# A helical minibinder against a carboxypeptidase regulatory-like domain

The surface this binder covers is a patch of β-strands bearing charged and aromatic side chains, bordered by loops. It belongs to a carboxypeptidase regulatory-like domain-containing protein from Pirellulaceae, and the 71-residue binder lays its first and third helices across it.

Target sequence: MRFHTSAQRAVAIALLAAACGACAPADNGPRRYRMQGEITYDGQPLPAGRISFAPDTEQGNSGPGGYADIVDGYYDTNNNGKGVVPGPHNVRIEGYDGQPSPKNDFYRYGTMVFRVHREQIEVPEKASTHNFDVPNPPNEK

Starting design: SKKERNKFLQKQERIVNKMYEVVDEALSILFDAADKYPGIKEEEEYKEVFEFLQKTQFFLDKIRSALINLN

Here is the predicted structure of the unmutated complex.
């Protein structure tokens, strides 16, 4: 007669469940979340630019950066960009007038309207909206 | 390993950001000069250096984006 009691089967099932729980999901990178919003400069939609998100390593954050193009006062990391890991970030906003010059195709955004605006934000563990208002003059520090 | 590769790419990204900040400091010098001596903005040498620094930052942002996309 075999000793196949309910307790022995429960222990075997629990051991199998523990082994299956050790199987890591096929997550090959840090979780990134979409960020989108409106960007104004001096109260007006910023015509063109780029927004960059860098994890703030001085506050213990890590991981890859994120970015998006700014188009007609709007940015979306899911549209020609990359989403952001959660936690504190240093944000960099570069602003242009959106009037491209045939002389220099590196500046398809047009002419610089401000050098740079810097901000610190906390990125939540979810898709989020974060609007930016760049003052004149910008916070360049 | 993939974890080691990603950590390496994140380190390279931080180096590129430091390079961006150095170029931004150079742009700051040009802005300060123009604030003090506004006519300097019309000098061809000023315009050429300003354009070069802007192009350099554009390329640094492209490099950063590539590193991010590989991670």
């Amino acid at each position: 007669m075999r000793f196949h009691t309910s307790a022995q089967r429960a222990v075997a099932i629990a051991l199998l469940a523990a082994a299956c729980g050790a199987c890591a999901p096929a997550d090959n990178g840090p979780r990134r979340y979409r960020m989108q919003g409106e960007i104004t400069y001096d109260g007006q939609p910023l015509p063109a630019g780029r927004i960059s998100f860098a994890p703030d390593t001085e506050q213990g954050n890590s991981g890859p950066g994120g970015y998006a193009d700014i188009v007609d006062g709007y940015y979306d990391t899911n549209n020609n960009g990359k989403g952001v890991v959660p936690g504190p970030h240093n944000v960099r906003i570069e602003g242009y007038d959106g009037q491209p010059s045939p002389k220099n195709d590196f500046y398809r955004y047009g002419t610089m309207v401000f050098r740079v605006h810097r901000e610190q934000i906390e990125v939540p563990e979810k898709a989020s909206t974060h609007n930016f208002d760049v003052p004149n003059p910008p916070n360049e520090k | 390993s993939k974890k080691e590769r990603n950590k390496f790419l994140q380190k390279q990204e931080r180096i590129v950001n430091k390079m961006y900040e150095v170029v931004d400091e150079a742009l700051s010098i040009l802005f300060d000069a123009a604030d003090k001596y506004p006519g300097i903005k019309e000098e061809e040498e000023y315009k050429e250096v300003f354009e070069f620094l802007q192009k350099t930052q554009f390329f640094l942002d492209k490099i950063r984006s590539a590193l991010i996309n590989l991670n």

Nothing here is measured in a lab: the structures and the effect of every replacement are computed predictions. Each candidate is built from the working design, the best so far, and compared with it. Replacements are always in the binder.

## The tip of helix 3 and the run of helix 1

What does I68Q do near the end of helix 3?

Result: It scores far below the working design. Ile68 rests against the target's Gly65, Gly66, Tyr67 and Lys82, whereas the glutamine candidate has no reliable placement. Glycines leave a flat surface exposed, which probably suits a compact hydrocarbon better than a polar amide.

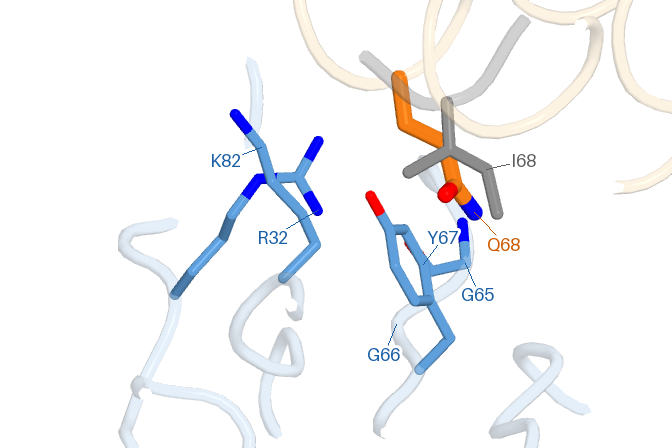
I68Q beside target Gly65, Gly66, Tyr67 and Lys82, with the old side chain gray, the new one orange and the target's residues blue. Dashes in these pictures mark polar contacts in a single prediction; the discussion ignores those that don't recur across predictions.

How does N69W fare, one position along?

Result: This candidate falls far below the working design. Asn69 hydrogen-bonds to target Tyr67, but with tryptophan there the binder cannot be placed confidently. The broad, rigid ring may be hard to accommodate.

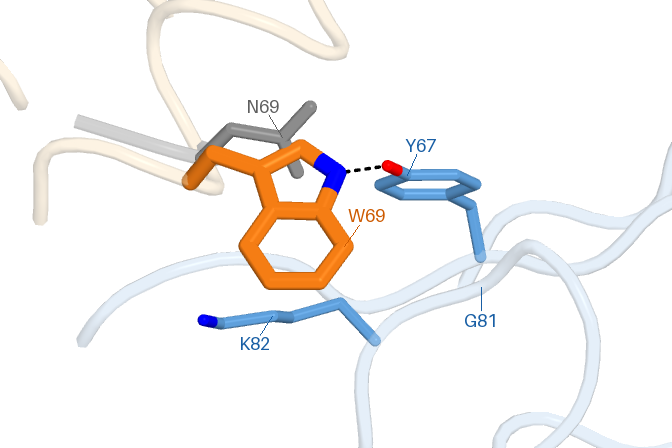
N69W with target Tyr67, Gly81 and Lys82.

What follows from E21G + S28D + F31N + R64D?

Result: The score is far below the working design's, with no dependable pose. Originally, Glu21 pairs with target Arg118, Phe31 leans on target Arg115, Ser28 grazes that arginine, and Arg64 bonds to the backbone of target Phe53 and Gly66. The blame cannot be divided.

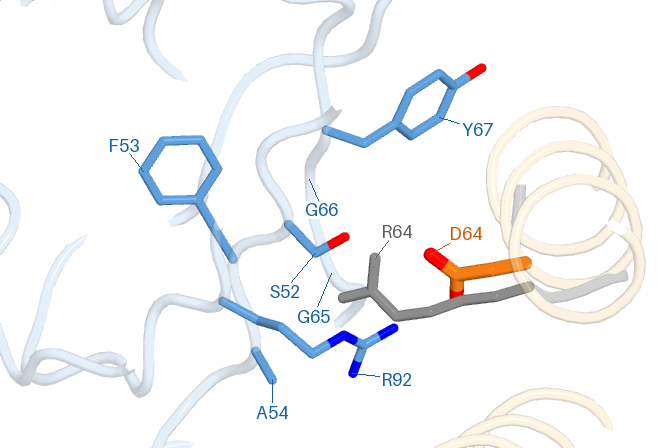
R64D overlaid on the earlier pose, near target Phe53, Gly66 and Arg92.

What about E13D + E21T + F58E + I68Y?

Result: Together they score far below the working design, and the pose is uncertain. The set alters the binder's contacts with target Pro64 and Gly65 (from Glu13), Arg118 (from Glu21), Phe106 (from Phe58) and the glycine patch (from Ile68). Any of these could matter.

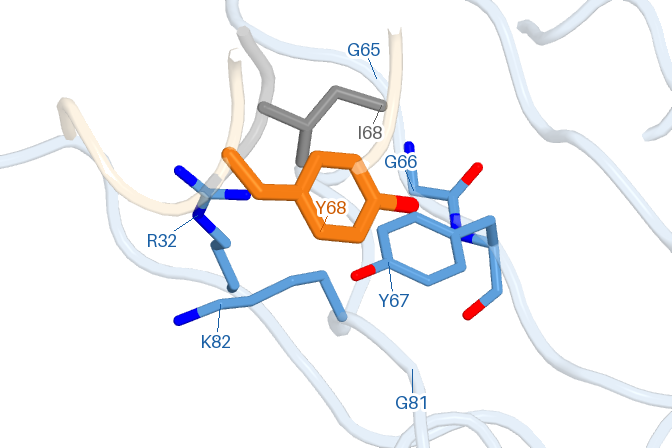
I68Y overlaid on the earlier pose, near target Gly65, Gly66, Tyr67 and Lys82.

What does K2T do at the start of helix 1?

Result: It scores about level. Lys2 only brushes target Asn28, and threonine sits more closely against it, apparently too peripheral a contact to matter. The starting sequence remains the working design.

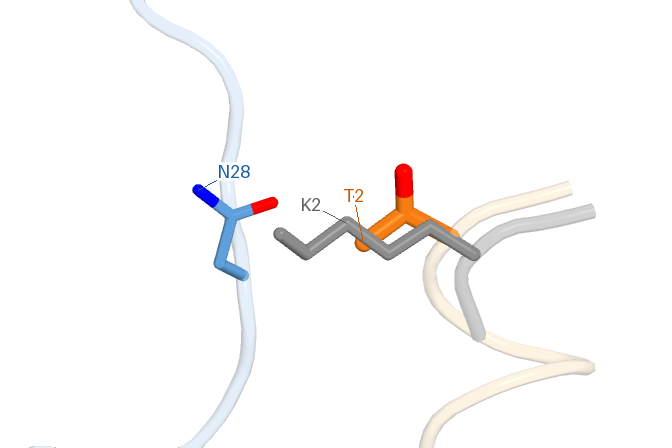
K2T beside target Asn28.

## The charged middle of the sheet

How does D61N fare in the middle of helix 3?

Result: It scores above the working design and takes its place. Asp61 forms a salt bridge with target Arg92 but lies near the equally negative Glu94. Asparagine gives up the bridge and hydrogen-bonds to that glutamate, while keeping against target Arg50 and adding a backbone hydrogen bond with it. A neutral amide of the same size plausibly turns repulsion into attraction. Binder Phe50 also gains contact with target Met112, and binder Phe58 with target Tyr107.

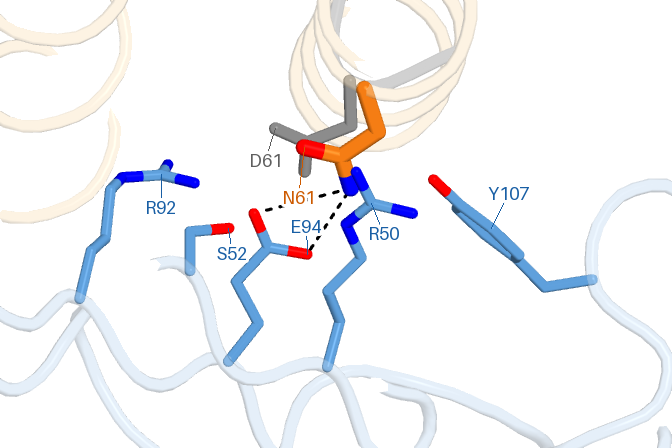
D61N among target Arg50, Arg92 and Glu94.

What comes of N17L + D24N + Q57E + N61F?

Result: They score far below the working design, without a trustworthy pose. Asn17 has little contact to lose, but Asp24 bridges to target Arg92 and Arg118, Gln57 bonds to target Arg92 and Tyr96, and Asn61 to target Glu94. Disturbing so much of this polar network may be the cost.

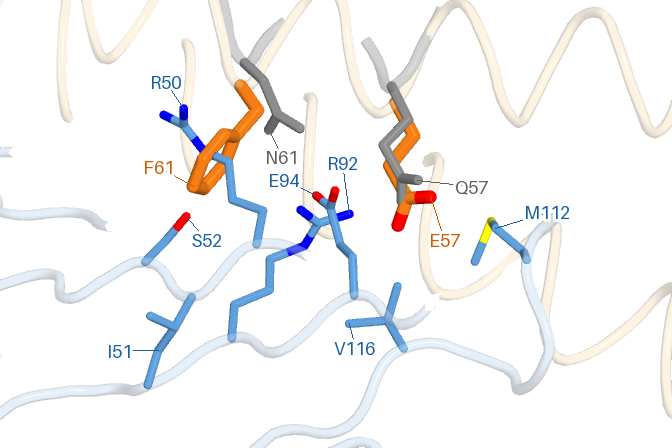
N61F and Q57E overlaid on the earlier pose, near target Arg50, Arg92 and Glu94.

What does N61R do?

Result: Its score lands far below the working design's. Arginine pairs with target Glu94 and bonds to Tyr96, but brings positive charge close to target Arg50. Farther off, binder Phe31 loses target Val113 and Phe114, and binder Asp35 its bridge to target Arg115. Length and charge may together unsettle the fit.

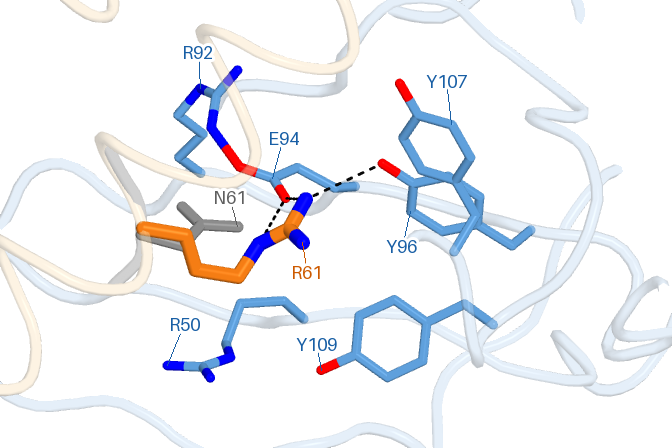
N61R with target Arg50, Glu94 and Tyr96.

How does E21R + D35G + E51R + I68T fare?

Result: It scores below the working design, and the binder sits differently. Arg21 pairs with target Glu94 near Arg50, Gly35 loses the bridge to target Arg115, and Arg51 has no lasting partner. Thr68 leaves the glycine patch and merely skims target Arg115, Val116 and Glu140. With the whole pose changed, no single cause stands out.

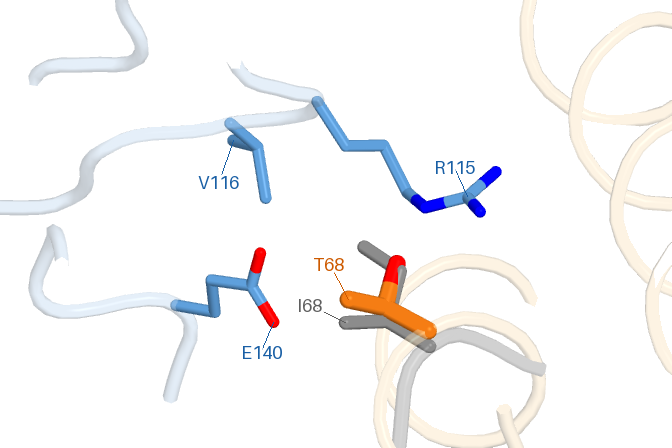
I68T with the old binder overlaid on the new pose, near target Arg115, Val116 and Glu140.

What does N61F do alone?

Result: Phenylalanine scores below asparagine. The ring lies against target Arg50 and Tyr67 but cannot hydrogen-bond to Glu94. Binder Ser65 also loses its bond to target Arg50, and binder Gln54 its bond to the target's Gly110 backbone. Extra packing seems a poor trade for these polar links.

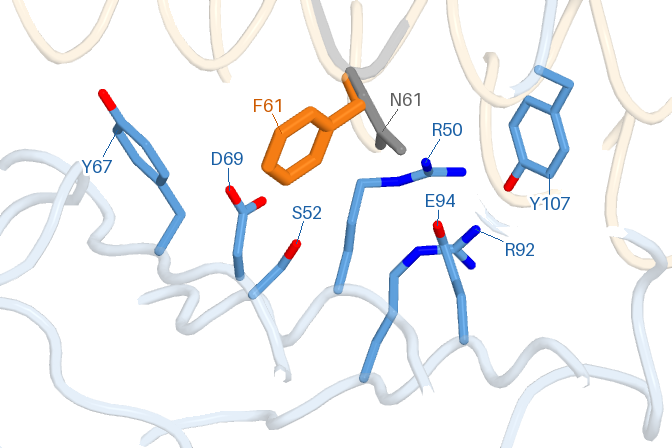
N61F among target Arg50, Tyr67 and Glu94.

## The aromatic loop and the strands beside it

What happens with F58I, in helix 3?

Result: The candidate scores far below the working design. Phe58 nestles against the target's loop residues Phe106 and Tyr107, while isoleucine yields no convincing pose. Its β-branched shape may sit badly in the helix or against these rings.

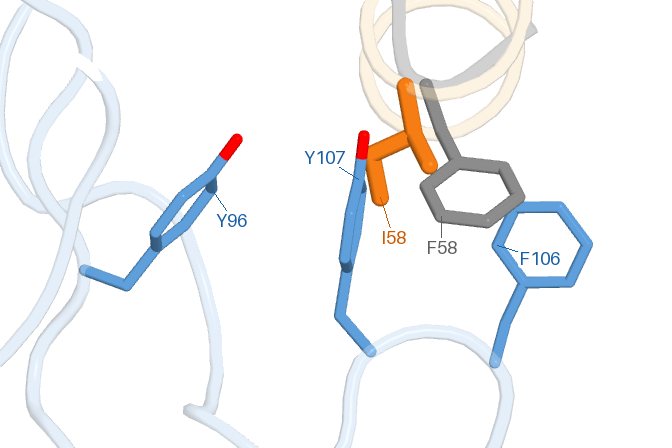
F58I overlaid on the earlier pose, near target Tyr96, Phe106 and Tyr107.

What about E21M + F31Y + N61E + N69D?

Result: Far below the working design is where this set scores, and the pose shifts. Glu61 bridges to target Arg92 but restores the repulsion with Glu94. Tyr31 keeps only target Arg115, losing Met112, Val113 and Phe114. Met21 remains marginal, and Asp69 still bonds to target Tyr67. The changes at 31 and 61 are plausible culprits, though neither is isolated.

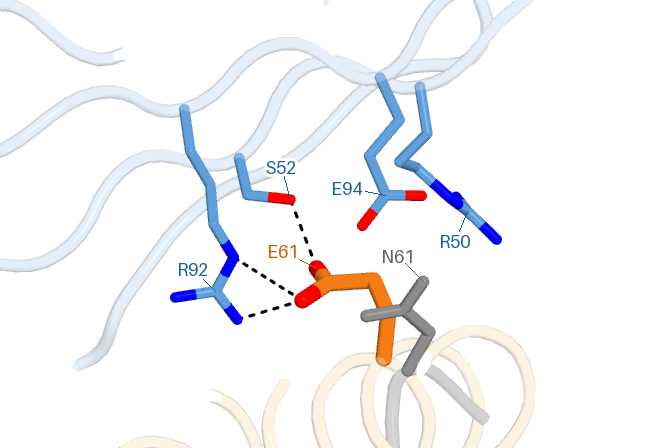
N61E with the old binder overlaid on the new pose, near target Ser52, Arg92 and Glu94.

What comes of Q10E + I15E + Q57V + R64Q?

Result: This candidate scores above the working design, and all four replacements are carried forward. Glu10 keeps the contact with target Gly63 and Pro64, and position 15 stays clear of the target. Val57 gives up hydrogen bonds to target Arg92 and Tyr96. Gln64 trades bonds to the target backbone for one to Arg50, which Arg64 faced with a like charge. Easing that repulsion may help, but the credit belongs to the group.

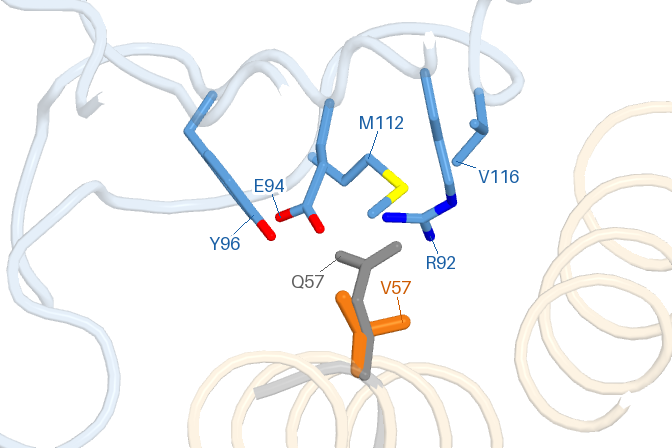
Q57V near target Arg92, Glu94 and Tyr96.

How does K2Q + S28A + E51A + F58G fare?

Result: The score is about even, so the working design stays. Gln2 is off the interface, and Ala28 settles against target Arg115. Ala51 loses target Asn104 and Tyr107, and Gly58 loses Phe106, while binder Gln54 gains target Thr111. The contacts do not explain this tolerance, but a ring at 58 is evidently dispensable in this combination.

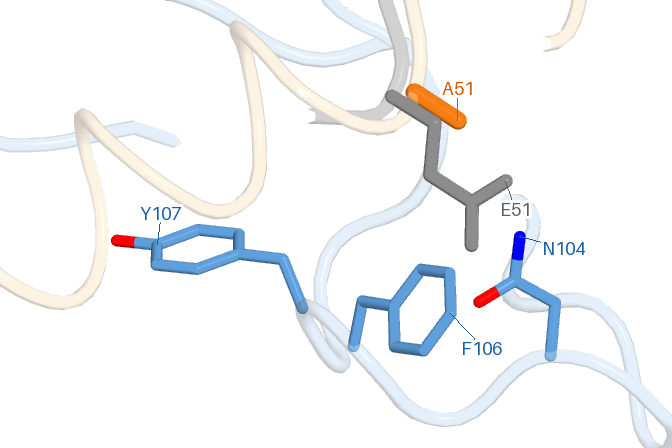
E51A with target Asn104, Phe106 and Tyr107.

## Around the rim of the interface

What does N69M do at the tip of helix 3?

Result: It scores on a par with the working design and is not kept. Methionine exchanges the hydrogen bond to target Tyr67 for packing against Tyr67 and Lys82. That bond thus seems optional, and a flexible chain may fit where tryptophan does not.

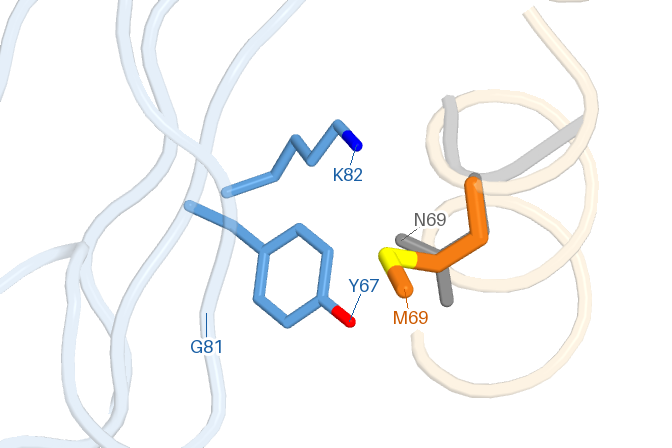
N69M beside target Tyr67 and Lys82.

What about Y20L, midway along helix 1?

Result: The score barely moves, and Tyr20 stays. Both side chains lie against target Arg92, which suggests that this contact needs neither a ring nor a hydroxyl.

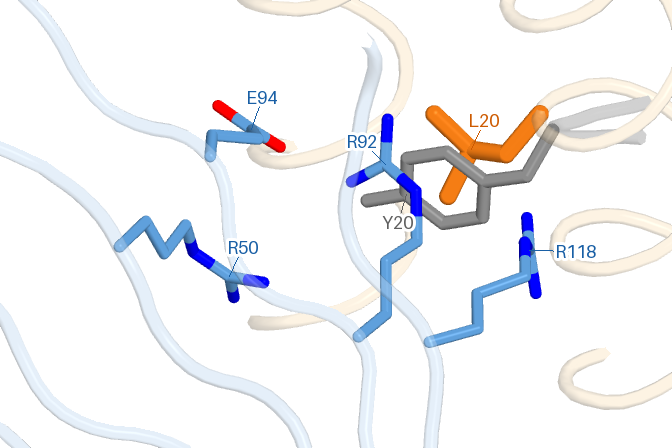
Y20L near target Arg92, Glu94 and Arg118.

What follows from L27V + D32K + V57H + F58V?

Result: They score below the working design. Val27 draws back from target Met112, although His57 reaches it and bonds to target Arg92, and Val58 still meets target Phe106. Lys32 turns a salt bridge with target Arg115 into repulsion, and binder Asp35 loses its own bridge there. The charge reversal is a likely contributor.

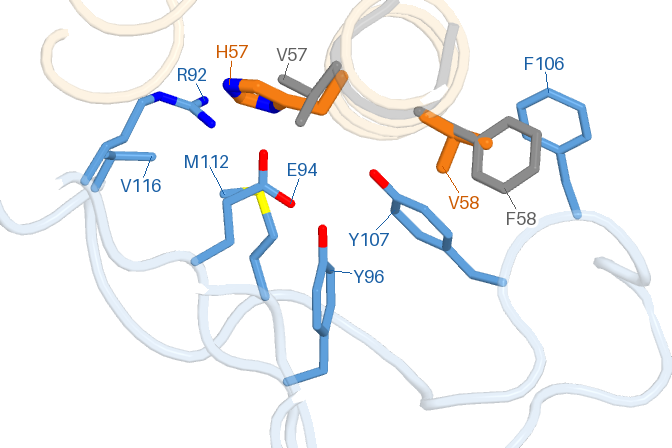
V57H and F58V with target Arg92, Glu94, Phe106 and Met112.

How does Y20V + D35E + F50N + E51Q fare?

Result: It comes in below the working design. Val20 still meets target Arg92, but Glu35 loses target Arg115 and Asn50 loses target Met112. Gln51 swaps target Asn104 and Tyr107 for the Lys103 backbone. Binder Phe31 also slips from target Val113 and Phe114, so a looser hold on this loop may be responsible.

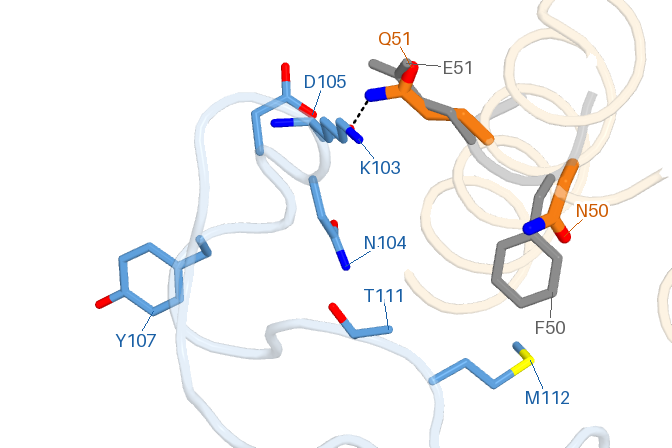
E51Q and F50N near target Lys103, Asn104, Tyr107 and Met112.

What does K2R + E10D + E13D + F59N do?

Result: The set scores below the working design. Arg2 gains a salt bridge with target Asp27, but the shorter Asp10 and Asp13 scarcely reach the target's Gly63, Pro64 and Gly65. Asn59 all but loses target Phe106. The shorter reach probably outweighs the new bridge.

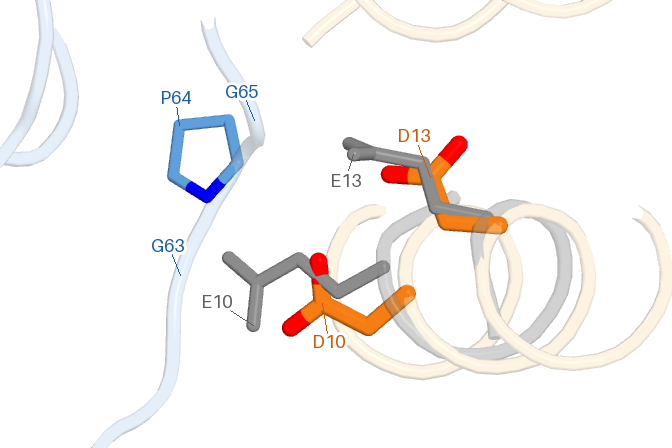
E10D and E13D beside target Gly63, Pro64 and Gly65.

## What this target wants from a binder

The best design carries Q10E + I15E + Q57V + D61N + R64Q. It scores far above the start, and its interface is predicted with confidence.

Final design: SKKERNKFLEKQEREVNKMYEVVDEALSILFDAADKYPGIKEEEEYKEVFEFLQKTVFFLNKIQSALINLN

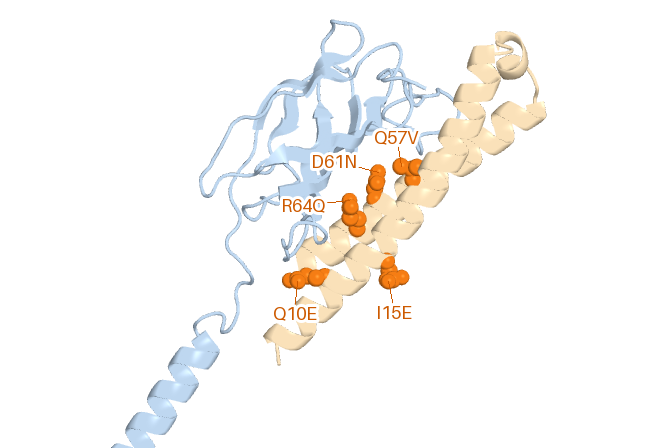
The whole final complex, with the target pale blue, the binder pale orange and the side chains that differ from the start as orange spheres.

The predictions favor a small, neutral, polar side chain at binder position 61, between the opposite charges of target Arg50 and Glu94. Asparagine outscores aspartate, arginine and phenylalanine there. They also favor Ile68 over glutamine on the target's glycine patch. Gln64 and Ser65 offer uncharged hydrogen bonds to target Arg50, though neither is tested alone.

Grouped replacements lend weaker support to acidic residues at binder positions 24, 32 and 35, facing target Arg92, Arg118 and Arg115. The same holds for hydrophobic Leu27, Phe31, Phe50 and Phe59 against the target loop from Phe106 to Phe114, and for the reach of Glu10 and Glu13 toward target Pro64.

Binder positions 2, 20 and 69 tolerate some change. The predictions argue against tryptophan at 69, isoleucine at 58, and placing a charge beside a like charge on the target, even when it gains a salt bridge.